# Design review: an antibody Fv against the Pseudomonas G-type lysozyme inhibitor

The target was the G-type lysozyme inhibitor from Pseudomonas.

Target sequence: MNKAILYGLALTFSSSLCWAADKVTTVPVSFAKGTNSTKVNGSFNGYDSVQYTLSARSGQHMTVRITGSRNANFNVFAPGDKPGQSAALGSGGVDADWSGALPTSGKYTVQVFQMRASARRSEAVPYAITFSID

Starting Fv, numbered sequentially along each chain: VH: QVQLVQSGAEVKKPGASVKVSCKASGYIFTDSEINWMRQAPGQGLEWMGWINPHNGKTTYADKFQGRVTFTLDTSISTAYMELSRLRSDDTAVYYCARFPLFRNYPDSTVIWGQGTLVTVSS VL: DVVMTQSPLSLPVTLGQPASISCRSSQSVVNSRGITLLHWYLQKPGQSPQLLIYEVSNRASGVPDRFSGSGSGTDFTLKISRVEAEDVGVYYCMQDLQDPLTFGQGTKLEIK

All structures and binding outcomes described here were computed, and none was measured.

## The heavy-chain loops around target Phe113 to Arg120

In trial 1, predicted affinity following heavy-chain L101Q turned out higher than that of the starting design. Leu101, in CDR-H3, had rested against target Phe113 and Met115, and the glutamine kept both contacts. Elsewhere, heavy-chain His54 drew away from target Met115, heavy-chain Tyr105 lost a hydrogen bond to the target Gly84 backbone, and light-chain Leu97 stopped packing against target Arg121.

These changes did not explain the gain, although an amide that can both pack and hydrogen-bond may have suited the site better than leucine. The mutant became the template, the best design so far and the basis for further mutations.

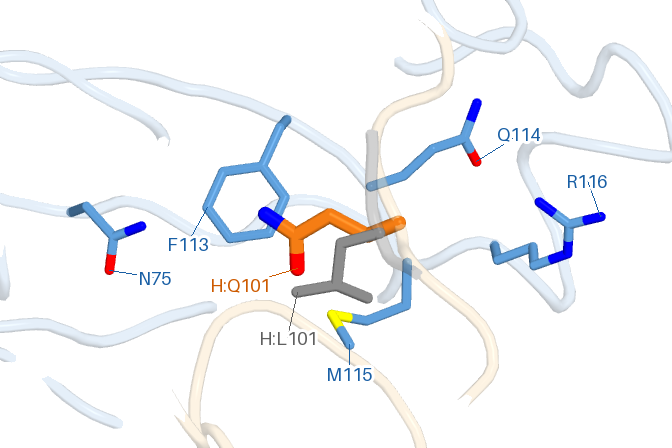
Heavy-chain L101Q, with the old side chain in gray, the new one in orange, and target Asn75, Phe113, Gln114, Met115 and Arg116 in blue. Dashes in these pictures mark polar contacts in a single prediction; the description keeps to bonds found in a majority of the models.

Trial 2 made one change to the template, heavy-chain E33Y. The predicted outcome for binding was a steep decline. Glu33, in CDR-H1, had lain against target Arg116 and Ala117, hydrogen-bonded to the backbone of both, and formed a salt bridge with target Arg120. Tyrosine touched target Met115, Arg116 and Ala117, but of the polar links it kept only the one to Ala117, and the Fv shifted on the target. A bulky neutral ring was probably a poor substitute for a carboxylate beside two arginines. The template kept Glu33.

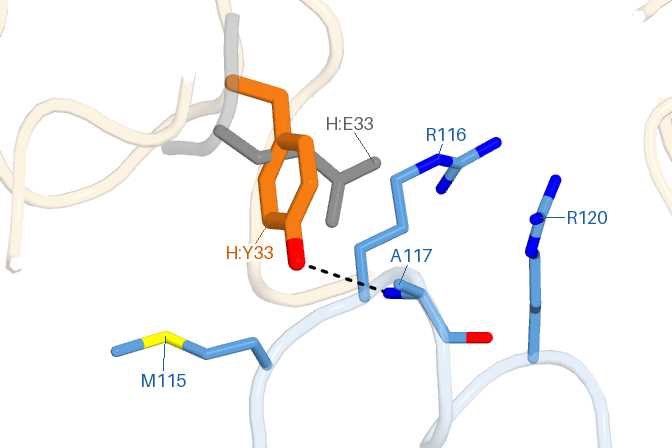
Heavy-chain E33Y beside target Met115, Arg116, Ala117 and Arg120.

Heavy-chain N104S, in trial 3, seemed to leave predicted affinity intact. Asn104 of CDR-H3 had only grazed target Asp22 and Val24, and the shorter serine made no lasting contact. Heavy-chain His54 gained contacts with target Phe74 and Gly92, while heavy-chain Glu33 lost its salt bridge to target Arg120. The asparagine apparently contributed little, and the mutation was not carried forward.

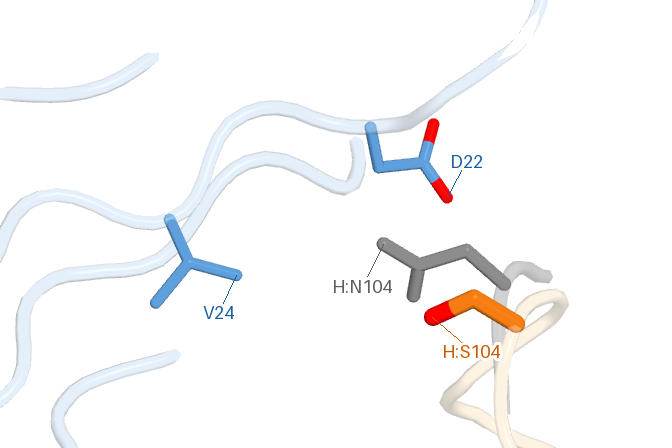
Heavy-chain N104S with target Asp22 and Val24.

In trial 4, modelled affinity following heavy-chain H54Y + heavy-chain P106S + light-chain L97W turned out far lower. His54, in CDR-H2, had sat against target Asn73 and Phe113 and hydrogen-bonded to target Asn75. The tyrosine instead lay on target Gly92 and Ala96 and bonded to the backbone of Gly93 and Ala96. Position 106 in CDR-H3 stayed marginal to the interface. In CDR-L3, Trp97 leaned on target Arg121, whereas Leu97 had hydrogen-bonded to it through its own backbone.

The Fv moved, and heavy-chain Glu33 lost its polar links to target Arg116 and Arg120. The two larger rings may have pushed the binder out of register, but no single mutation could be blamed. All three were dropped.

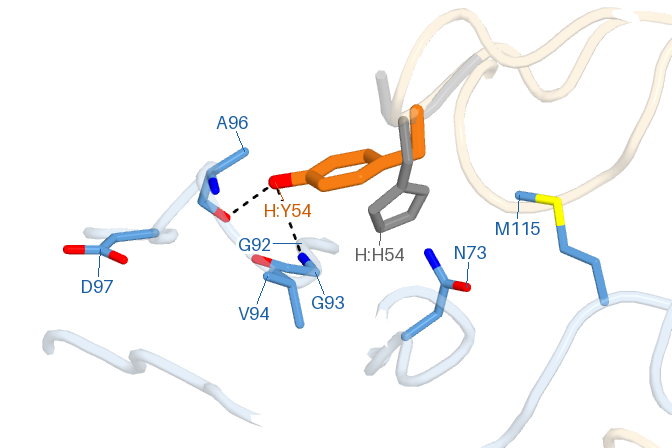
Heavy-chain H54Y, with the old binder overlaid on the new pose, near target Asn73, Gly92, Gly93, Ala96 and Met115.

## CDR-L2 and the acidic residues facing target Arg120

Trial 5 introduced light-chain R59Y. The computed outcome for binding was essentially no change. Neither arginine nor tyrosine at this CDR-L2 position held a contact with the target, which probably explained why losing a charge mattered so little. The template stayed as it was.

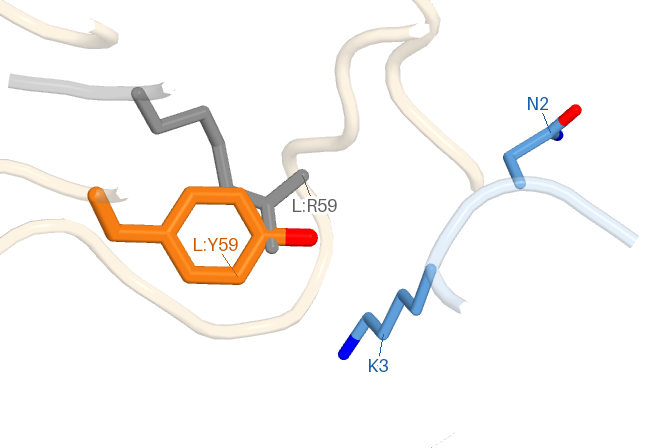
Light-chain R59Y with target Asn2 and Lys3.

Light-chain D96N, in trial 6, seemed to diminish predicted affinity. Asp96 of CDR-L3 had engaged target Arg120 through packing, a hydrogen bond from its own backbone and a salt bridge. Asparagine, nearly the same shape but neutral, preserved the first two and lost the third. A new hydrogen bond between heavy-chain Asn52 and target Asn73 evidently did not compensate. The comparison suggested that the charge itself mattered, and Asp96 was retained.

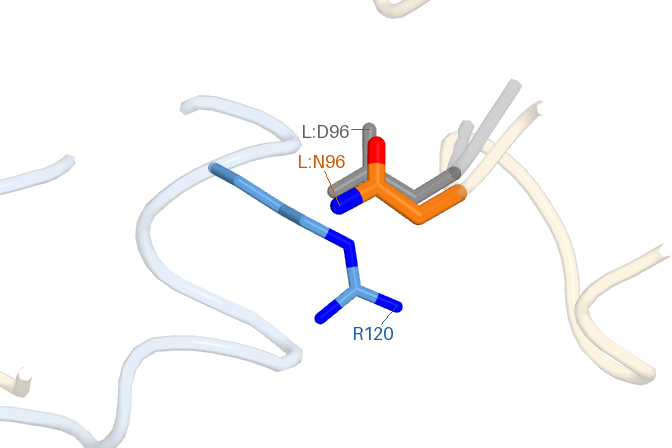
Light-chain D96N beside target Arg120.

In trial 7, predicted affinity following heavy-chain E33R turned out much lower. The mutant could not be placed reliably on the target, so its contacts were unknown. Arginine could not have accepted the backbone hydrogen bonds that Glu33 took from target Arg116 and Ala117, and it would probably have repelled target Arg120. Together with E33Y, this pointed to a need for an acid here. The mutation was discarded.

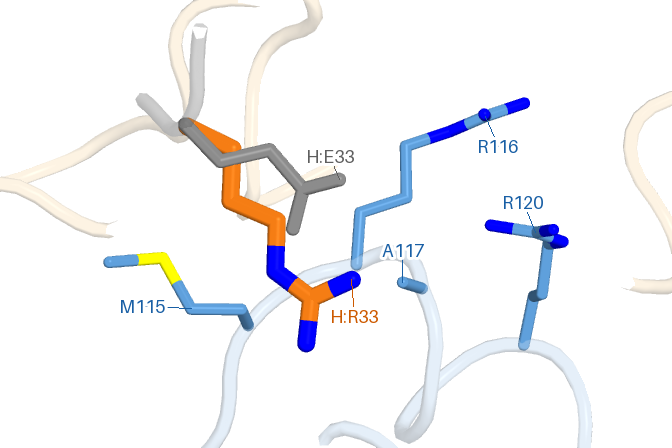
Heavy-chain E33R with target Met115, Arg116, Ala117 and Arg120.

## The contacts along target Gly84 and Gln111 to Arg116

Trial 8 combined heavy-chain N52T + Y105E. The predicted outcome for binding was an improvement. In CDR-H2, threonine lay against target Met115 as asparagine had. In CDR-H3, Tyr105 had covered target Pro83 and Gly84 and hydrogen-bonded to target Gln111, whereas the glutamate found no stable partner.

The Fv settled into a different position. Heavy-chain Glu33 moved its salt bridge from target Arg120 to Arg116, giving up its bond to the Arg116 backbone and its packing against Ala117. Heavy-chain Gln101 now also touched target Arg116, and heavy-chain His54 regained target Met115. A better fit around those two target residues may have outweighed the lost tyrosine contacts, though the mutations were not tested separately. Both entered the template.

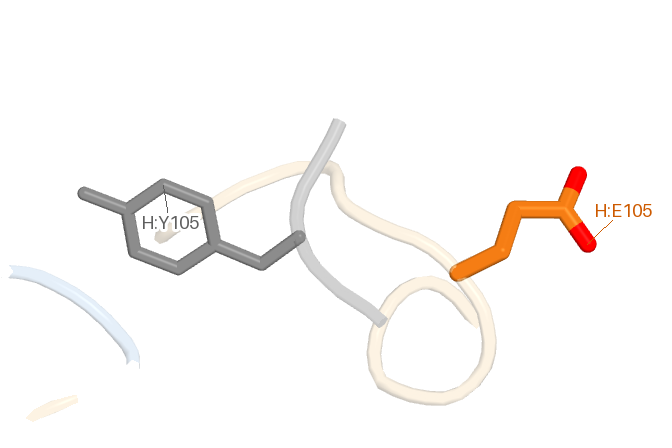
Heavy-chain Y105E, with the old binder overlaid on the new pose and no target residue near enough to be drawn.

In trial 9, heavy-chain T52I + heavy-chain F102H + light-chain S32Q seemed to weaken modelled binding. Ile52 maintained the contact with target Met115. Phe102 of CDR-H3 had pressed against target Gln111 and Phe113, but the more polar histidine only brushed Gly84 and Gln111. Ser32 of CDR-L1 had hydrogen-bonded to the backbone of target Arg121 and Ser122, while the longer glutamine simply rested on Ser122. Heavy-chain Gln101 also lost touch with target Arg116. Either the lost packing or the lost hydrogen bonds could have been responsible, and the template was unchanged.

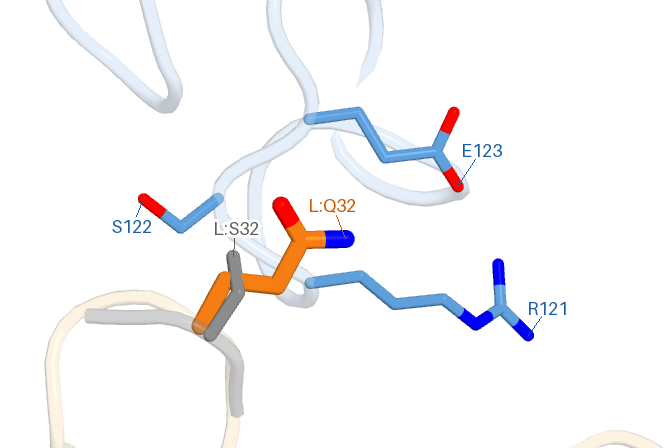
Light-chain S32Q beside target Arg121, Ser122 and Glu123.

In trial 10, computed affinity following heavy-chain F102M + light-chain D99S turned out lower. The flexible methionine left target Gln111 and Phe113 for Pro83 and Gly84. In CDR-L3, Asp99 had formed a salt bridge with target Arg120, and serine made no consistent contact, although heavy-chain Glu33 picked up a bridge to that arginine. Both replacements of Phe102 had thus vacated target Phe113, which suggested that the phenyl ring fitted best, but each came with other losses. Neither mutation was kept.

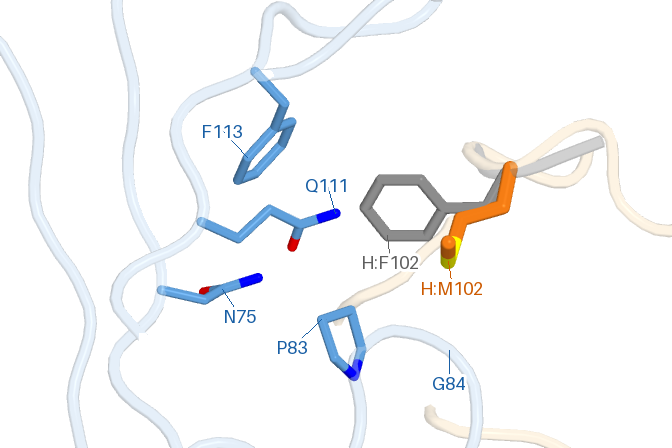
Heavy-chain F102M among target Asn75, Pro83, Gly84, Gln111 and Phe113.

Trial 11 applied heavy-chain E33Y + F99Y. The expected outcome for binding was a large decline. In the template, Glu33 had formed a salt bridge with target Arg116 and bonded to the Ala117 backbone, while Phe99 of CDR-H3 flanked the same arginine. No dependable binding geometry emerged for the mutant. Since E33Y alone had done badly on an earlier template, losing the acid was a plausible cause, and little could be concluded about F99Y. Both were set aside.

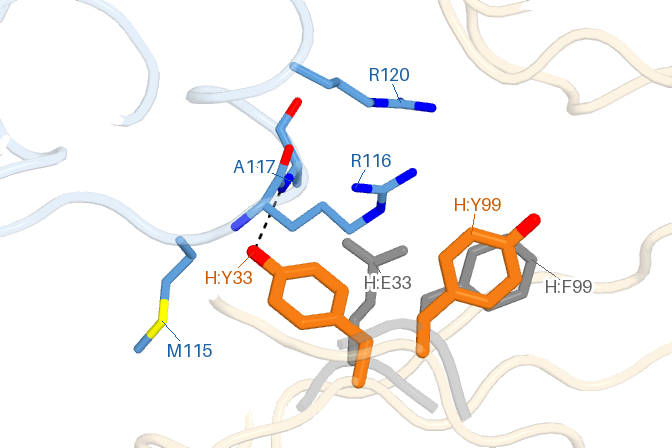
Heavy-chain E33Y + F99Y with target Met115, Arg116, Ala117 and Arg120.

## The rims at CDR-L1 and CDR-H1

In trial 12, heavy-chain E105I + light-chain R33K + light-chain R59Y seemed to enhance predicted affinity. Isoleucine restored a contact with target Gly84 that Glu105 had lacked. In CDR-L1, Arg33 had formed a salt bridge with target Asp48, whereas lysine only skimmed Asp48 and Ser122. Tyr59 remained out of contact, and heavy-chain His54 gained a hydrogen bond to target Asn73.

R59Y had been neutral alone, so the other two mutations were the likelier contributors. New nonpolar packing may have been worth more than a peripheral salt bridge, but the trial did not separate them. All three joined the template.

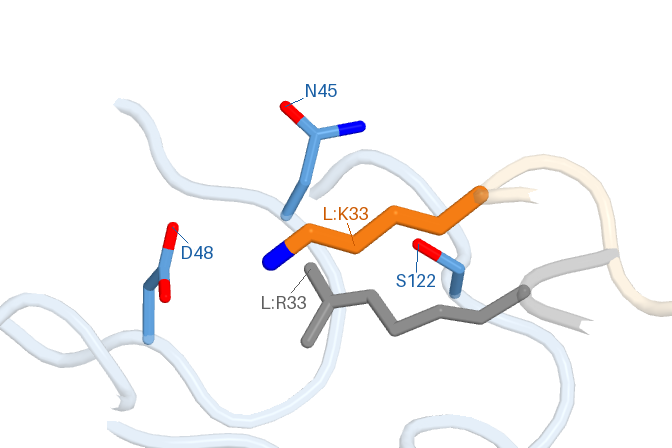
Light-chain R33K near target Asn45, Asp48 and Ser122.

In trial 13, predicted affinity following heavy-chain S32E + light-chain N31S + light-chain Y54R turned out sharply lower. Asn31 of CDR-L1 had hydrogen-bonded to the target Arg120 backbone and lain against Arg121, and the shorter serine scarcely reached Arg121. Heavy-chain Ser32, in CDR-H1, had made a faint contact with target Met115 that glutamate did not keep. Light-chain framework position 54 had no persistent target contact with either side chain.

The Fv shifted, heavy-chain His54 changed partners, heavy-chain Gln101 left target Arg116, and light-chain Ser32 lost its bond to target Ser122. N31S caused the clearest direct loss, but the two new charges might also have disturbed the loops. None was adopted.

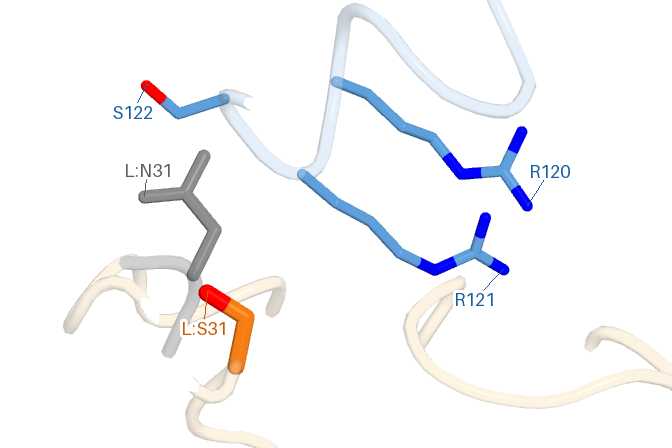
Light-chain N31S beside target Arg120, Arg121 and Ser122.

Trial 14 paired heavy-chain I28F + light-chain Y54G. The modelled outcome for binding was a decline. Ile28 of CDR-H1 had touched target Gln85 and Ser86, and phenylalanine extended this patch to Gly84 and Ala87 as the Fv shifted. Light-chain position 54 again stayed clear of the target, so the contacts did not account for the loss. Tyr54 may have supported the binding loops from within the Fv, which would fit both of its replacements, but neither was tested alone. The template was retained.

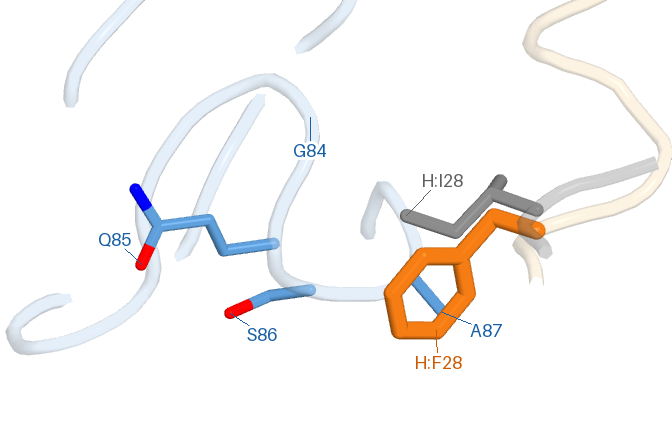
Heavy-chain I28F along target Gly84, Gln85, Ser86 and Ala87.

## The whole interface

The best design was the template from trial 12, which had a confidently modelled interface and was predicted to bind far better than the starting Fv. It carried heavy-chain N52T + L101Q + Y105I and light-chain R33K + R59Y.

Final sequence: VH: QVQLVQSGAEVKKPGASVKVSCKASGYIFTDSEINWMRQAPGQGLEWMGWITPHNGKTTYADKFQGRVTFTLDTSISTAYMELSRLRSDDTAVYYCARFPQFRNIPDSTVIWGQGTLVTVSS VL: DVVMTQSPLSLPVTLGQPASISCRSSQSVVNSKGITLLHWYLQKPGQSPQLLIYEVSNYASGVPDRFSGSGSGTDFTLKISRVEAEDVGVYYCMQDLQDPLTFGQGTKLEIK

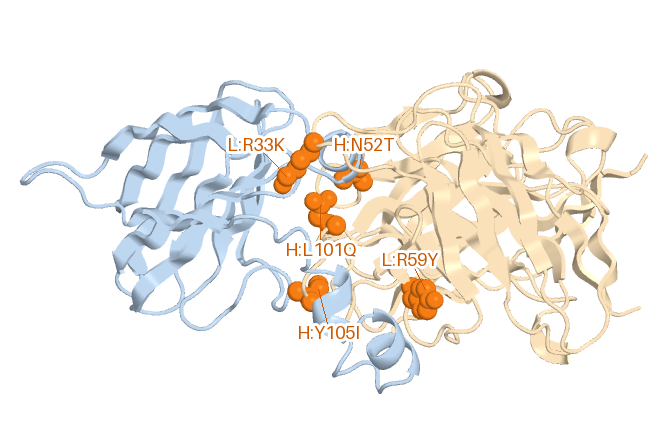
The final complex, with the target in pale blue, the binder in pale orange and the side chains that differ from the start as orange spheres.

Above all, the predictions favored acidic side chains facing the target's helical arginines. Heavy-chain Glu33 and light-chain Asp96 ended up paired with target Arg116, and light-chain Asp99 with target Arg120. Single mutations supported the first two, while the evidence for Asp99 came only from a combination. Nearby, the small polar light-chain residues Asn31 and Ser32 bonded to the target backbone from Arg120 to Ser122.

Around target Phe113 and Met115, the predictions favored packing combined with hydrogen bonding. Heavy-chain Gln101, the only gain isolated by a single mutation, touched both and in the final model also bonded to the backbone of target Gln114 and Arg116. Heavy-chain His54, Phe102 and the compact Thr52 completed this patch. At the edge, the best design used a nonpolar isoleucine at heavy-chain 105, while heavy-chain 104 and light-chain 59 tolerated the substitutions tried.

The predictions argued most firmly against an aromatic or basic residue at heavy-chain 33 and against neutralizing light-chain 96. Less certainly, they disfavored larger rings at heavy-chain 54 and light-chain 97, and replacing heavy-chain Phe102 or light-chain Asn31, Ser32 or Tyr54. Keeping charges and backbone hydrogen bonds matched was a better guide to predicted affinity than adding bulk.